# Mutating a nanobody against a putative bacterial restriction endonuclease domain-containing protein

Target, a putative restriction endonuclease domain-containing protein from bacteria: MSTRLGSHTSPGIDYPDRDGQPRSDNTLQFQWIVTIKEGLEALFRDRPDVFVAGDLLWYPVEGDNKTRTAPDTLVAFGRPKGYRGSYRRWEEGGIAPQVVFEVLSPGNRFGELLRKFKFYERFGVEEYYIYDPDRNDLVAYRREGEVLVEIAEPNGLVSPRLGVRFELTEDSFEILGPDGRRFQTYVELARERDELQTRADRLADRLRALGINPDES

Starting nanobody, numbered sequentially along the chain: QVQLVESGGGLVQAGDSLRLSCAASGLTFSNSVMGWFRQAPGREREFVASIDPNGIPAYGTDSVKGRFAISRDNAKNTMYLQMNSLKPEDTAVYYCAAYRGYGGSPGYQYWGQGTQVTVSS

Predicted structure:
């Protein structure tokens, strides 16, 4: 009847905590998942043999439809781009995704995180990155033989497979491509495109004022 | 100094077969991803196929799938492309390319000069 969510912040008004709590952690998690996935797509846009996917079920064992997980982002070097309903390793030349990202949300339970770690270690993941947006915390693992070993200093770490660099300060997290540019949201990219177009138009107008055809080939 | 040298191109008729070779030097071939790309006049360069160090292939489009077969011979530092049932739309310059297995280069790092394949109808 009286909900715990309705805390005692406003006399006479019941405001359930869950109704008034932003789902910003879920929204923030989703924004990070999209930013990572789209950043990797853009990074490898000219590598037709690098497959990138978000939230795609991965089946590592033929005949076993119970052993499966869906990484927030997976990257499979040596696999062609294109549609899949799921990532079935036996249909991918026996290649496991080599790089996996997980972005935490408040609903993540310790047991589920441990099960995913064991899954990735068992089935051949080479690089496993876990980002917690709420704490601004990055944990990174790299395969050494049959095990995933934690990287002690994730700030400044360069992914051997991806070539990206992770920058983690007390308050921020950035992923930088080999060109030194950070992974951006689509909105940030759209703004940058518009600014560059405006500058190009301005330069073209200056050339025309000088009698020069800016479209000369 | 890495060198990739394509050979085996030429003029053939539709329906013919042709085998391209790419001889590589100056790189550790057995640790490299090798690829074939092609470019027709006035078109962008197109991915045809690649083959990883373990011999696992990836093919670009449905139009090449089933007609072309990529392979490698690590003892000879040579990659091959067997092209069967050739069509006029396969006419292009075919380029050998290589990617060394470290670092996150967004594209293939080394390229050959190309070999012309012309398929007449």
């Amino acid at each position: 009847m009286s909900t715990r969510l309705g805390s005692h912040t406003s006399p006479g008004i019941d405001y359930p905590d869950r109704d008034g709590q932003p789902r910003s952690d879920n929204t923030l998690q989703f924004q990070w998942i999209v930013t990572i996935k789209e950043g990797l797509e853009a990074l490898f846009r000219d590598r037709p043999d690098v497959f990138v996917a978000g939230d795609l079920l991965w089946y590592p064992v033929e005949g076993d439809n119970k052993t499966r997980t869906a990484p927030d982002t997976l990257v499979a070097f040596g696999r062609p781009k294109g549609y899949r309903g799921s990532y079935r390793r036996w249909e991918e030349g026996g290649i496991a995704p080599q790089v996996v990202f997980e972005v935490l949300s408040p609903g993540n339970r310790f047991g589920e995180l441990l099960r995913k770690f064991k899954f990735y270690e068992r089935f051949g993941v080479e690089e496993y990155y876990i980002y917690d947006p709420d704490r601004n915390d990055l944990v990174a693992y790299r395969r050494e033989g049959e095990v995933l070993v934690e990287i002690a200093e994730p700030n400044g770490l360069v992914s051997p497979r991806l070539g990206v660099r992770f920058e983690l300060t007390e308050d921020s997290f950035e992923i930088l491509g080999p060109d030194g540019r950070r992974f951006q949201t689509y909105v940030e990219l759209a703004r940058e495109r518009d600014e560059l177009q405006t500058r190009a138009d301005r330069l073209a107008d200056r050339l025309r004022a000088l009698g020069i055809n800016p479209d000369e080939s | 100094q890495v060198q990739l040298v394509e050979s085996g191109g030429g003029l053939v008729q539709a329906g013919d077969s042709l085998r391209l070779s790419c001889a590589a030097s100056g790189l550790t071939f057995s640790n490299s991803v090798m690829g074939w790309f092609r470019q027709a006049p006035g078109r962008e360069r197109e991915f045809v196929a690649s083959i990883d160090p373990n011999g696992i292939p990836a093919y670009g489009t449905d139009s090449v799938k089933g007609r072309f077969a990529i392979s490698r011979d690590n003892a000879k530092n040579t990659m091959y492309l067997q092209m069967n049932s050739l069509k006029p739309e396969d006419t292009a310059v075919y380029y050998c390319a290589a990617y060394r297995g470290y670092g996150g280069s967004p594209g293939y790092q080394y390229w050959g000069q190309g070999t012309q394949v012309t398929v007449s109808s």

All structures and binding outcomes here are computer predictions, not measurements.

## 1. G107D

The CDR3 mutation G107D has a strongly negative predicted effect. The original glycine lightly brushes target D46 and R47, while the mutant has no reliable binding pose. Aspartate may crowd this spot or be repelled by D46. The starting nanobody remains the working design.

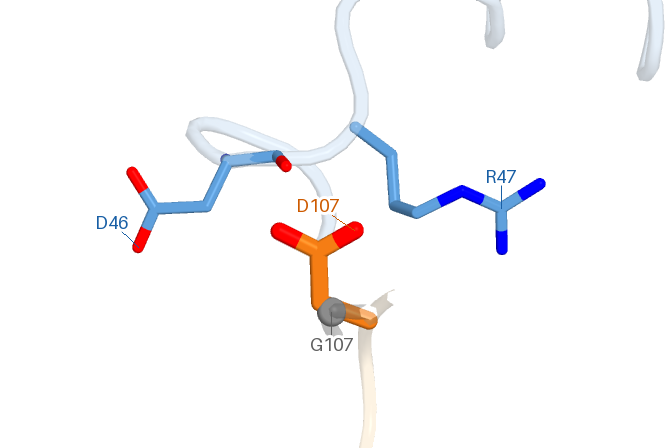
G107D overlaid on the earlier pose by target D46 and R47, with the old side chain gray, the new one orange and target residues blue. Each close-up shows one of several predicted models, with close polar atoms joined by dashes; the description keeps to bonds found in a majority of the models.

## 2. Y99L

Y99L, also in CDR3, comes out far behind in the prediction. The tyrosine rests against target R47, and with leucine the model cannot place the nanobody confidently. In this sequence, the interface may depend on the ring lying against the arginine.

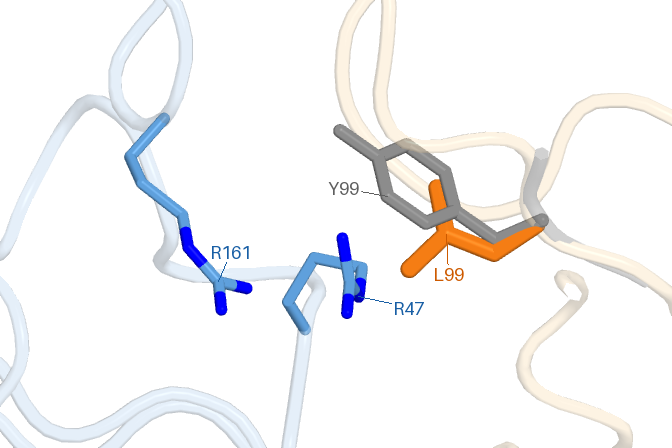
Y99L overlaid on the earlier pose, with target R47 and R161.

## 3. P106W

For P106W, the predicted effect is sharply negative. This CDR3 proline sits against target L43, and the mutant lacks a dependable pose. Tryptophan is also hydrophobic, but it is much larger and removes a backbone constraint that may shape the loop.

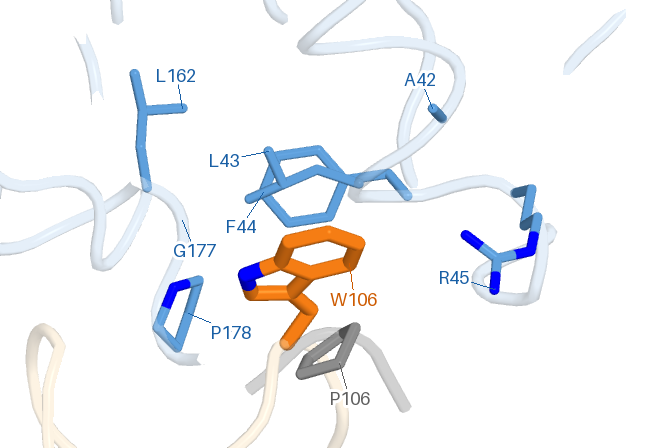
P106W among target residues including L43, F44 and L162.

## 4. Y59L, G103H, G104I and Y108Q

Combining Y59L in CDR2 with G103H, G104I and Y108Q in CDR3 puts the mutant far behind in the prediction. The nanobody adopts a different pose, giving up Y108's packing on target R47 and D49 and its hydrogen bond to D49. Instead, H103 hydrogen-bonds to target D137 and E150, Q108 touches E150, and I104 meets a hydrophobic patch of F110, L113, L114 and F117. L59 makes no lasting contact. The new contacts apparently do not compensate for the old ones.

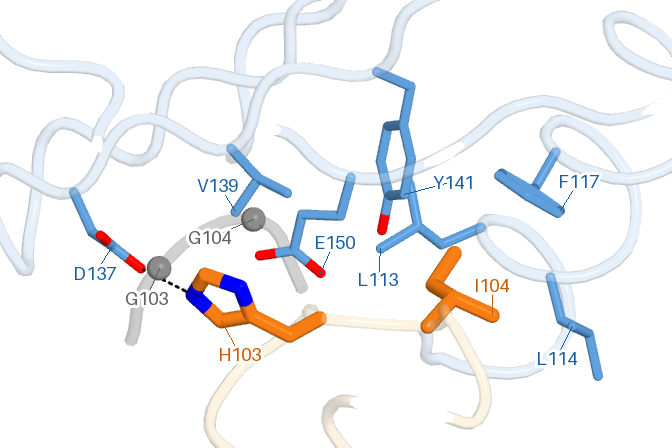
G104I and G103H near target L114, F117, D137 and E150, with the old binder overlaid on the new pose.

## 5. N31I, Y102F, P106S and G107T

The predicted effect of N31I in CDR1 with Y102F, P106S and G107T in CDR3 is strongly negative. Here too the pose shifts: I31 meets target F110, and F102 lies against F110, L114, F117, I130 and Y141. Positions 106 and 107 lose their contacts with target L43, D46 and R47. The added hydrophobicity may favor this other patch, but no single mutation can be blamed.

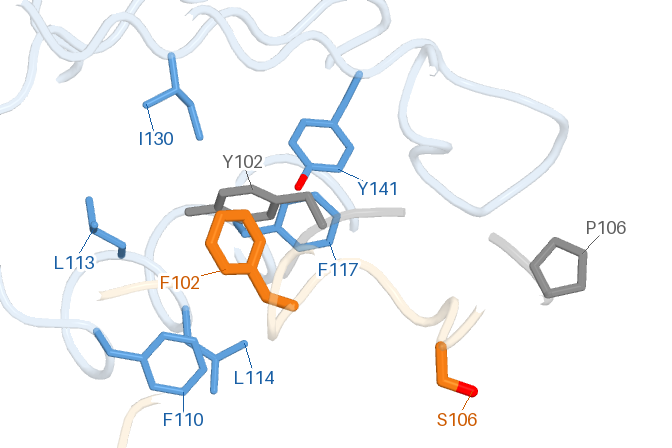
Y102F and P106S with target F110, L114, F117 and Y141, the old binder overlaid on the new pose.

## 6. G101A, Y102L, G104Y and G107S

With G101A, Y102L, G104Y and G107S together in CDR3, the mutant comes out ahead in the prediction. Where G104 only grazed the target, Y104 packs against L43, F44, L162, G163 and P178, a largely nonpolar surface suited to an aromatic ring. A101 and L102 have no persistent contacts, and S107 keeps a light touch on target D46 and R47.

Two hydrogen bonds also appear, from binder Y99 to target D49 and between binder S105 and target R47, the latter involving the backbone. Better packing and a settled loop could both contribute, so the gain belongs to the set. All four mutations enter the working design.

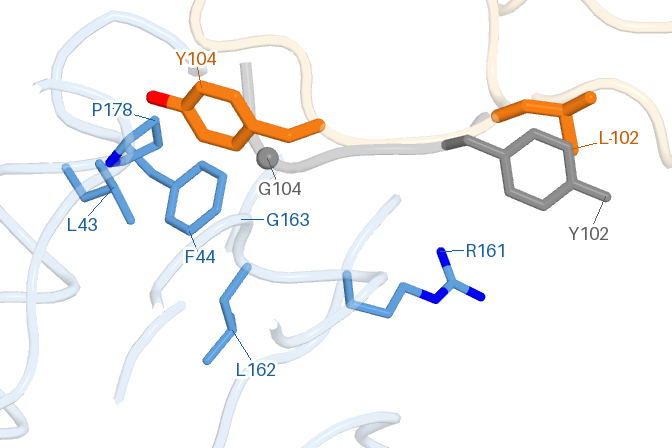
G104Y and Y102L with target L43, F44, L162, G163 and P178.

## 7. D52V, I56N, Y99H and S105R

D52V and I56N in CDR2, joined by Y99H and S105R in CDR3, have a large negative predicted effect. No credible pose emerges. Beforehand, D52 skims target I95, I56 packs against G93 and I95, and Y99 and S105 both hydrogen-bond to R47. Asparagine may suit the nonpolar contact poorly, and R105 brings positive charge near R47, but the causes cannot be separated.

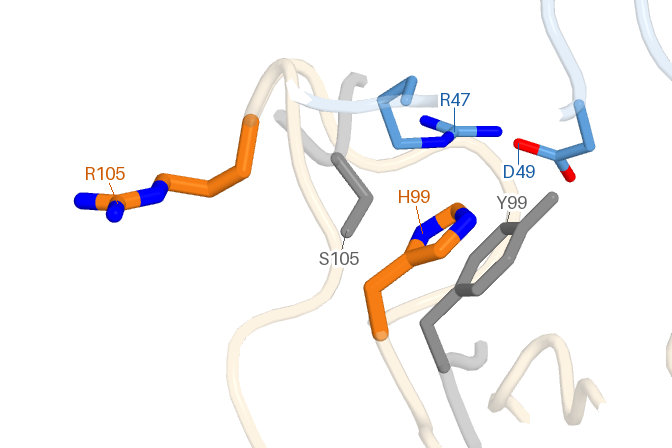
Y99H and S105R beside target R47 and D49.

## 8. Y104K

Y104K falls far behind the working design in the prediction. The tyrosine covers the patch around target L43, F44 and L162, whereas lysine leaves the pose uncertain. A flexible, charged side chain is probably a poor match for this surface.

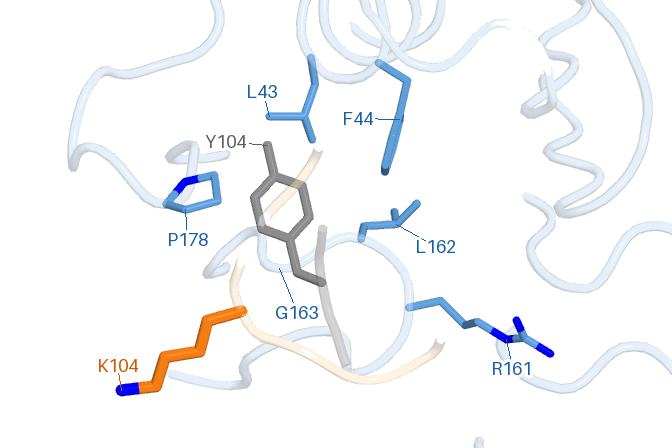
Y104K overlaid on the earlier pose, with target L43, F44, L162 and their neighbors.

## 9. S50N

The predicted effect of S50N in CDR2 is heavily negative. The serine hydrogen-bonds to target D49, and the mutant cannot be positioned with confidence. Asparagine can also donate hydrogen bonds, so the likely problem is its greater size or different geometry.

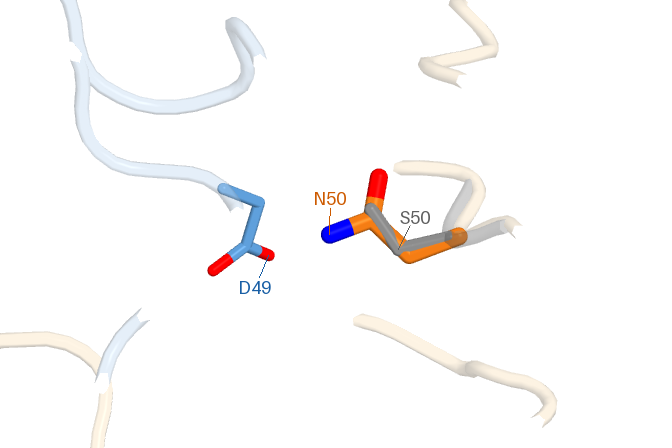
S50N overlaid on the earlier pose beside target D49.

## 10. Y99L

Made in the current working design, Y99L has a positive predicted effect. Leucine retains the packing against target R47 but drops the tyrosine's hydrogen bonds to R47 and D49, so the contacts alone do not explain the gain. The same mutation fares badly in mutant 2; the four CDR3 changes adopted since may support the loop enough to make the ring dispensable. L99 is carried forward.

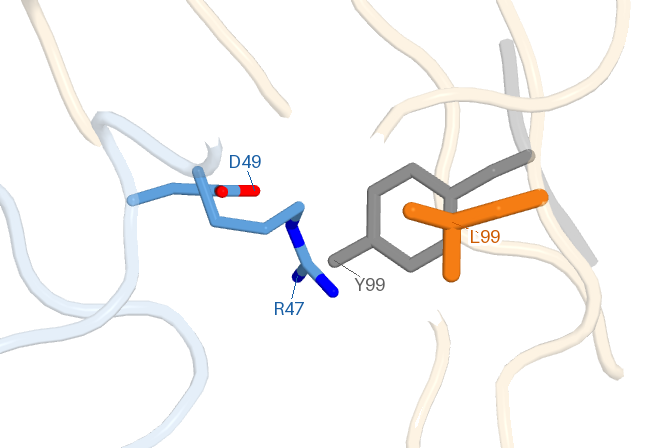
Y99L beside target R47 and D49.

## 11. L102M

L102M in CDR3 comes out about level in the prediction. Neither leucine nor methionine holds a contact with the target, consistent with a similar hydrophobic side chain making little difference. The working design keeps L102.

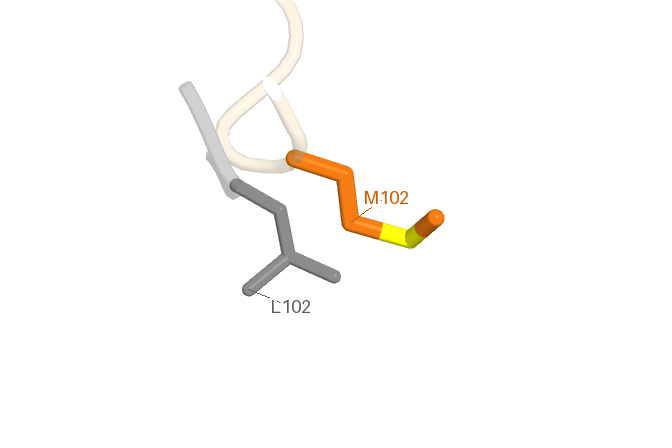
L102M, with no target residue near enough to be drawn.

## 12. S50H

S50H leaves the mutant far behind in the prediction. The serine both packs against and hydrogen-bonds to target D49, and histidine yields no reliable pose. As with asparagine, a larger polar group seems not to fit where the small hydroxyl does.

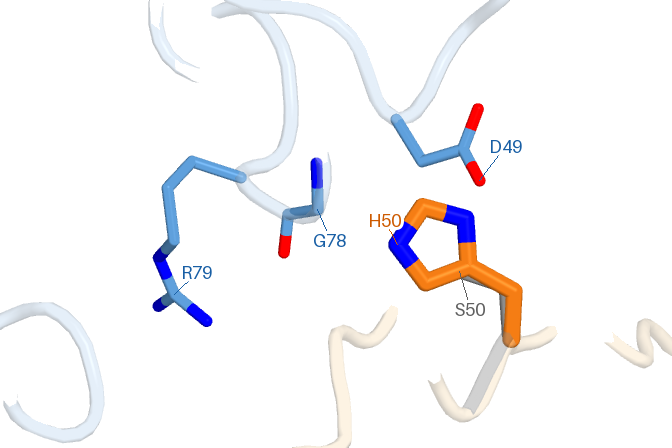
S50H overlaid on the earlier pose, with target D49, G78 and R79.

## 13. A58R, Y59P, G103A and Y108T

For A58R and Y59P in CDR2 with G103A and Y108T in CDR3, the predicted effect is strongly negative. The model settles on no pose. In the working design, A58 and, more lightly, Y59 touch target P80, G103 skims P160 and R161, and Y108 engages R47 and D49. Crowding by arginine, backbone strain from proline and loss of the Y108 ring are all plausible causes.

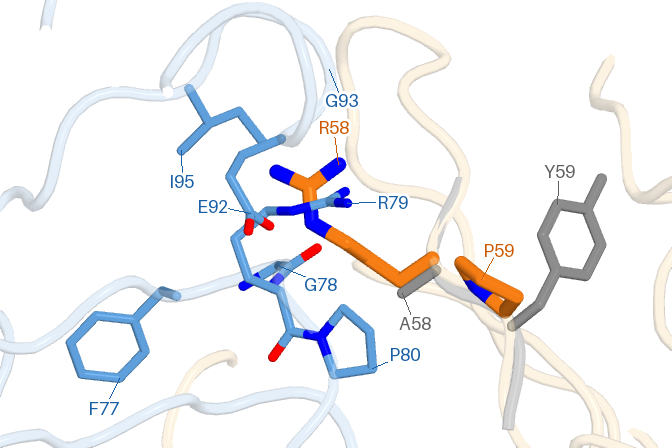
A58R and Y59P overlaid on the earlier pose near target R79, P80 and I95.

## 14. Y108A

Alone, Y108A comes out a long way behind in the prediction, with no dependable pose. Alanine can replace neither the ring's packing against target R47 and D49 nor the hydrogen bond to D49. Losing this tyrosine may therefore also contribute to the results of mutants 4 and 13.

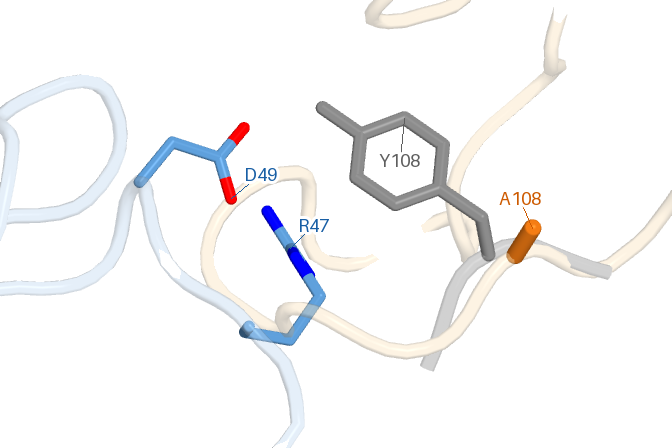
Y108A overlaid on the earlier pose beside target R47 and D49.

## 15. P106M

P106M has a large negative predicted effect. The proline now only grazes target L43, F44, D46 and R47, yet methionine leaves the pose unresolved. Together with P106W, this suggests that proline's compactness or its hold on the loop matters more than its direct contacts.

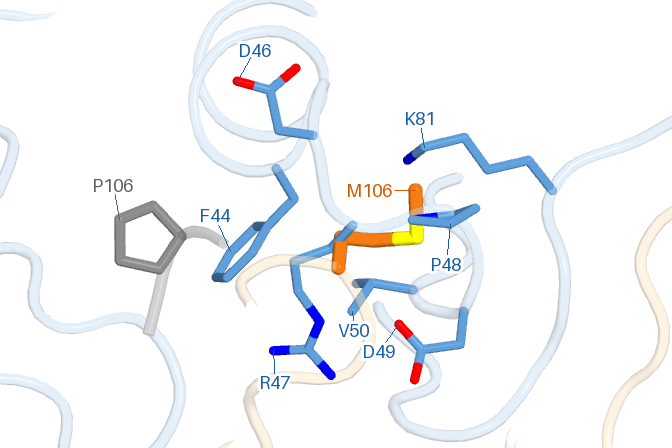
P106M overlaid on the earlier pose near target F44, D46 and R47.

## What the predictions favor

The best design is mutant 10, carrying Y99L, G101A, Y102L, G104Y and G107S. It has a confidently modelled interface and comes out far ahead of the start in the prediction.

Final sequence: QVQLVESGGGLVQAGDSLRLSCAASGLTFSNSVMGWFRQAPGREREFVASIDPNGIPAYGTDSVKGRFAISRDNAKNTMYLQMNSLKPEDTAVYYCAALRALGYSPSYQYWGQGTQVTVSS

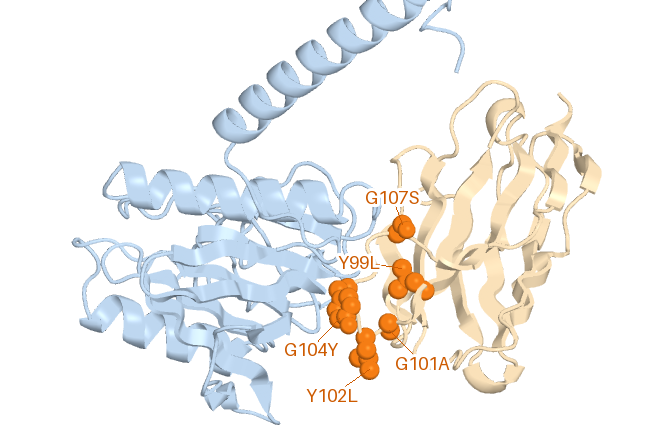
The final complex, with the target pale blue, the binder pale orange and side chains that differ from the start as orange spheres.

The predictions favor a binder that surrounds the target loop R47–P48–D49. Framework F37 and F47 supply aromatic packing against target P48. Target D49 takes hydrogen bonds from a small serine at binder position 50 and a tyrosine at 108. Target R47 packs against Y108 and L99 and forms a backbone hydrogen bond with S105, although leucine at 99 is favored only in the remodelled CDR3.

Nonpolar contacts flank this center. Binder Y104 lies on target L162 and G163, I56 on G93 and I95, and A58 on P80, while binder P57 adds a backbone hydrogen bond to target R79. Binder position 102 accepts leucine or methionine.

The predictions disfavor larger polar residues at binder position 50, lysine at 104, aspartate at 107, and replacing P106 or Y108. Combinations that move the nanobody to the target's hydrophobic patch around F110 and F117 also fare poorly, despite their new contacts.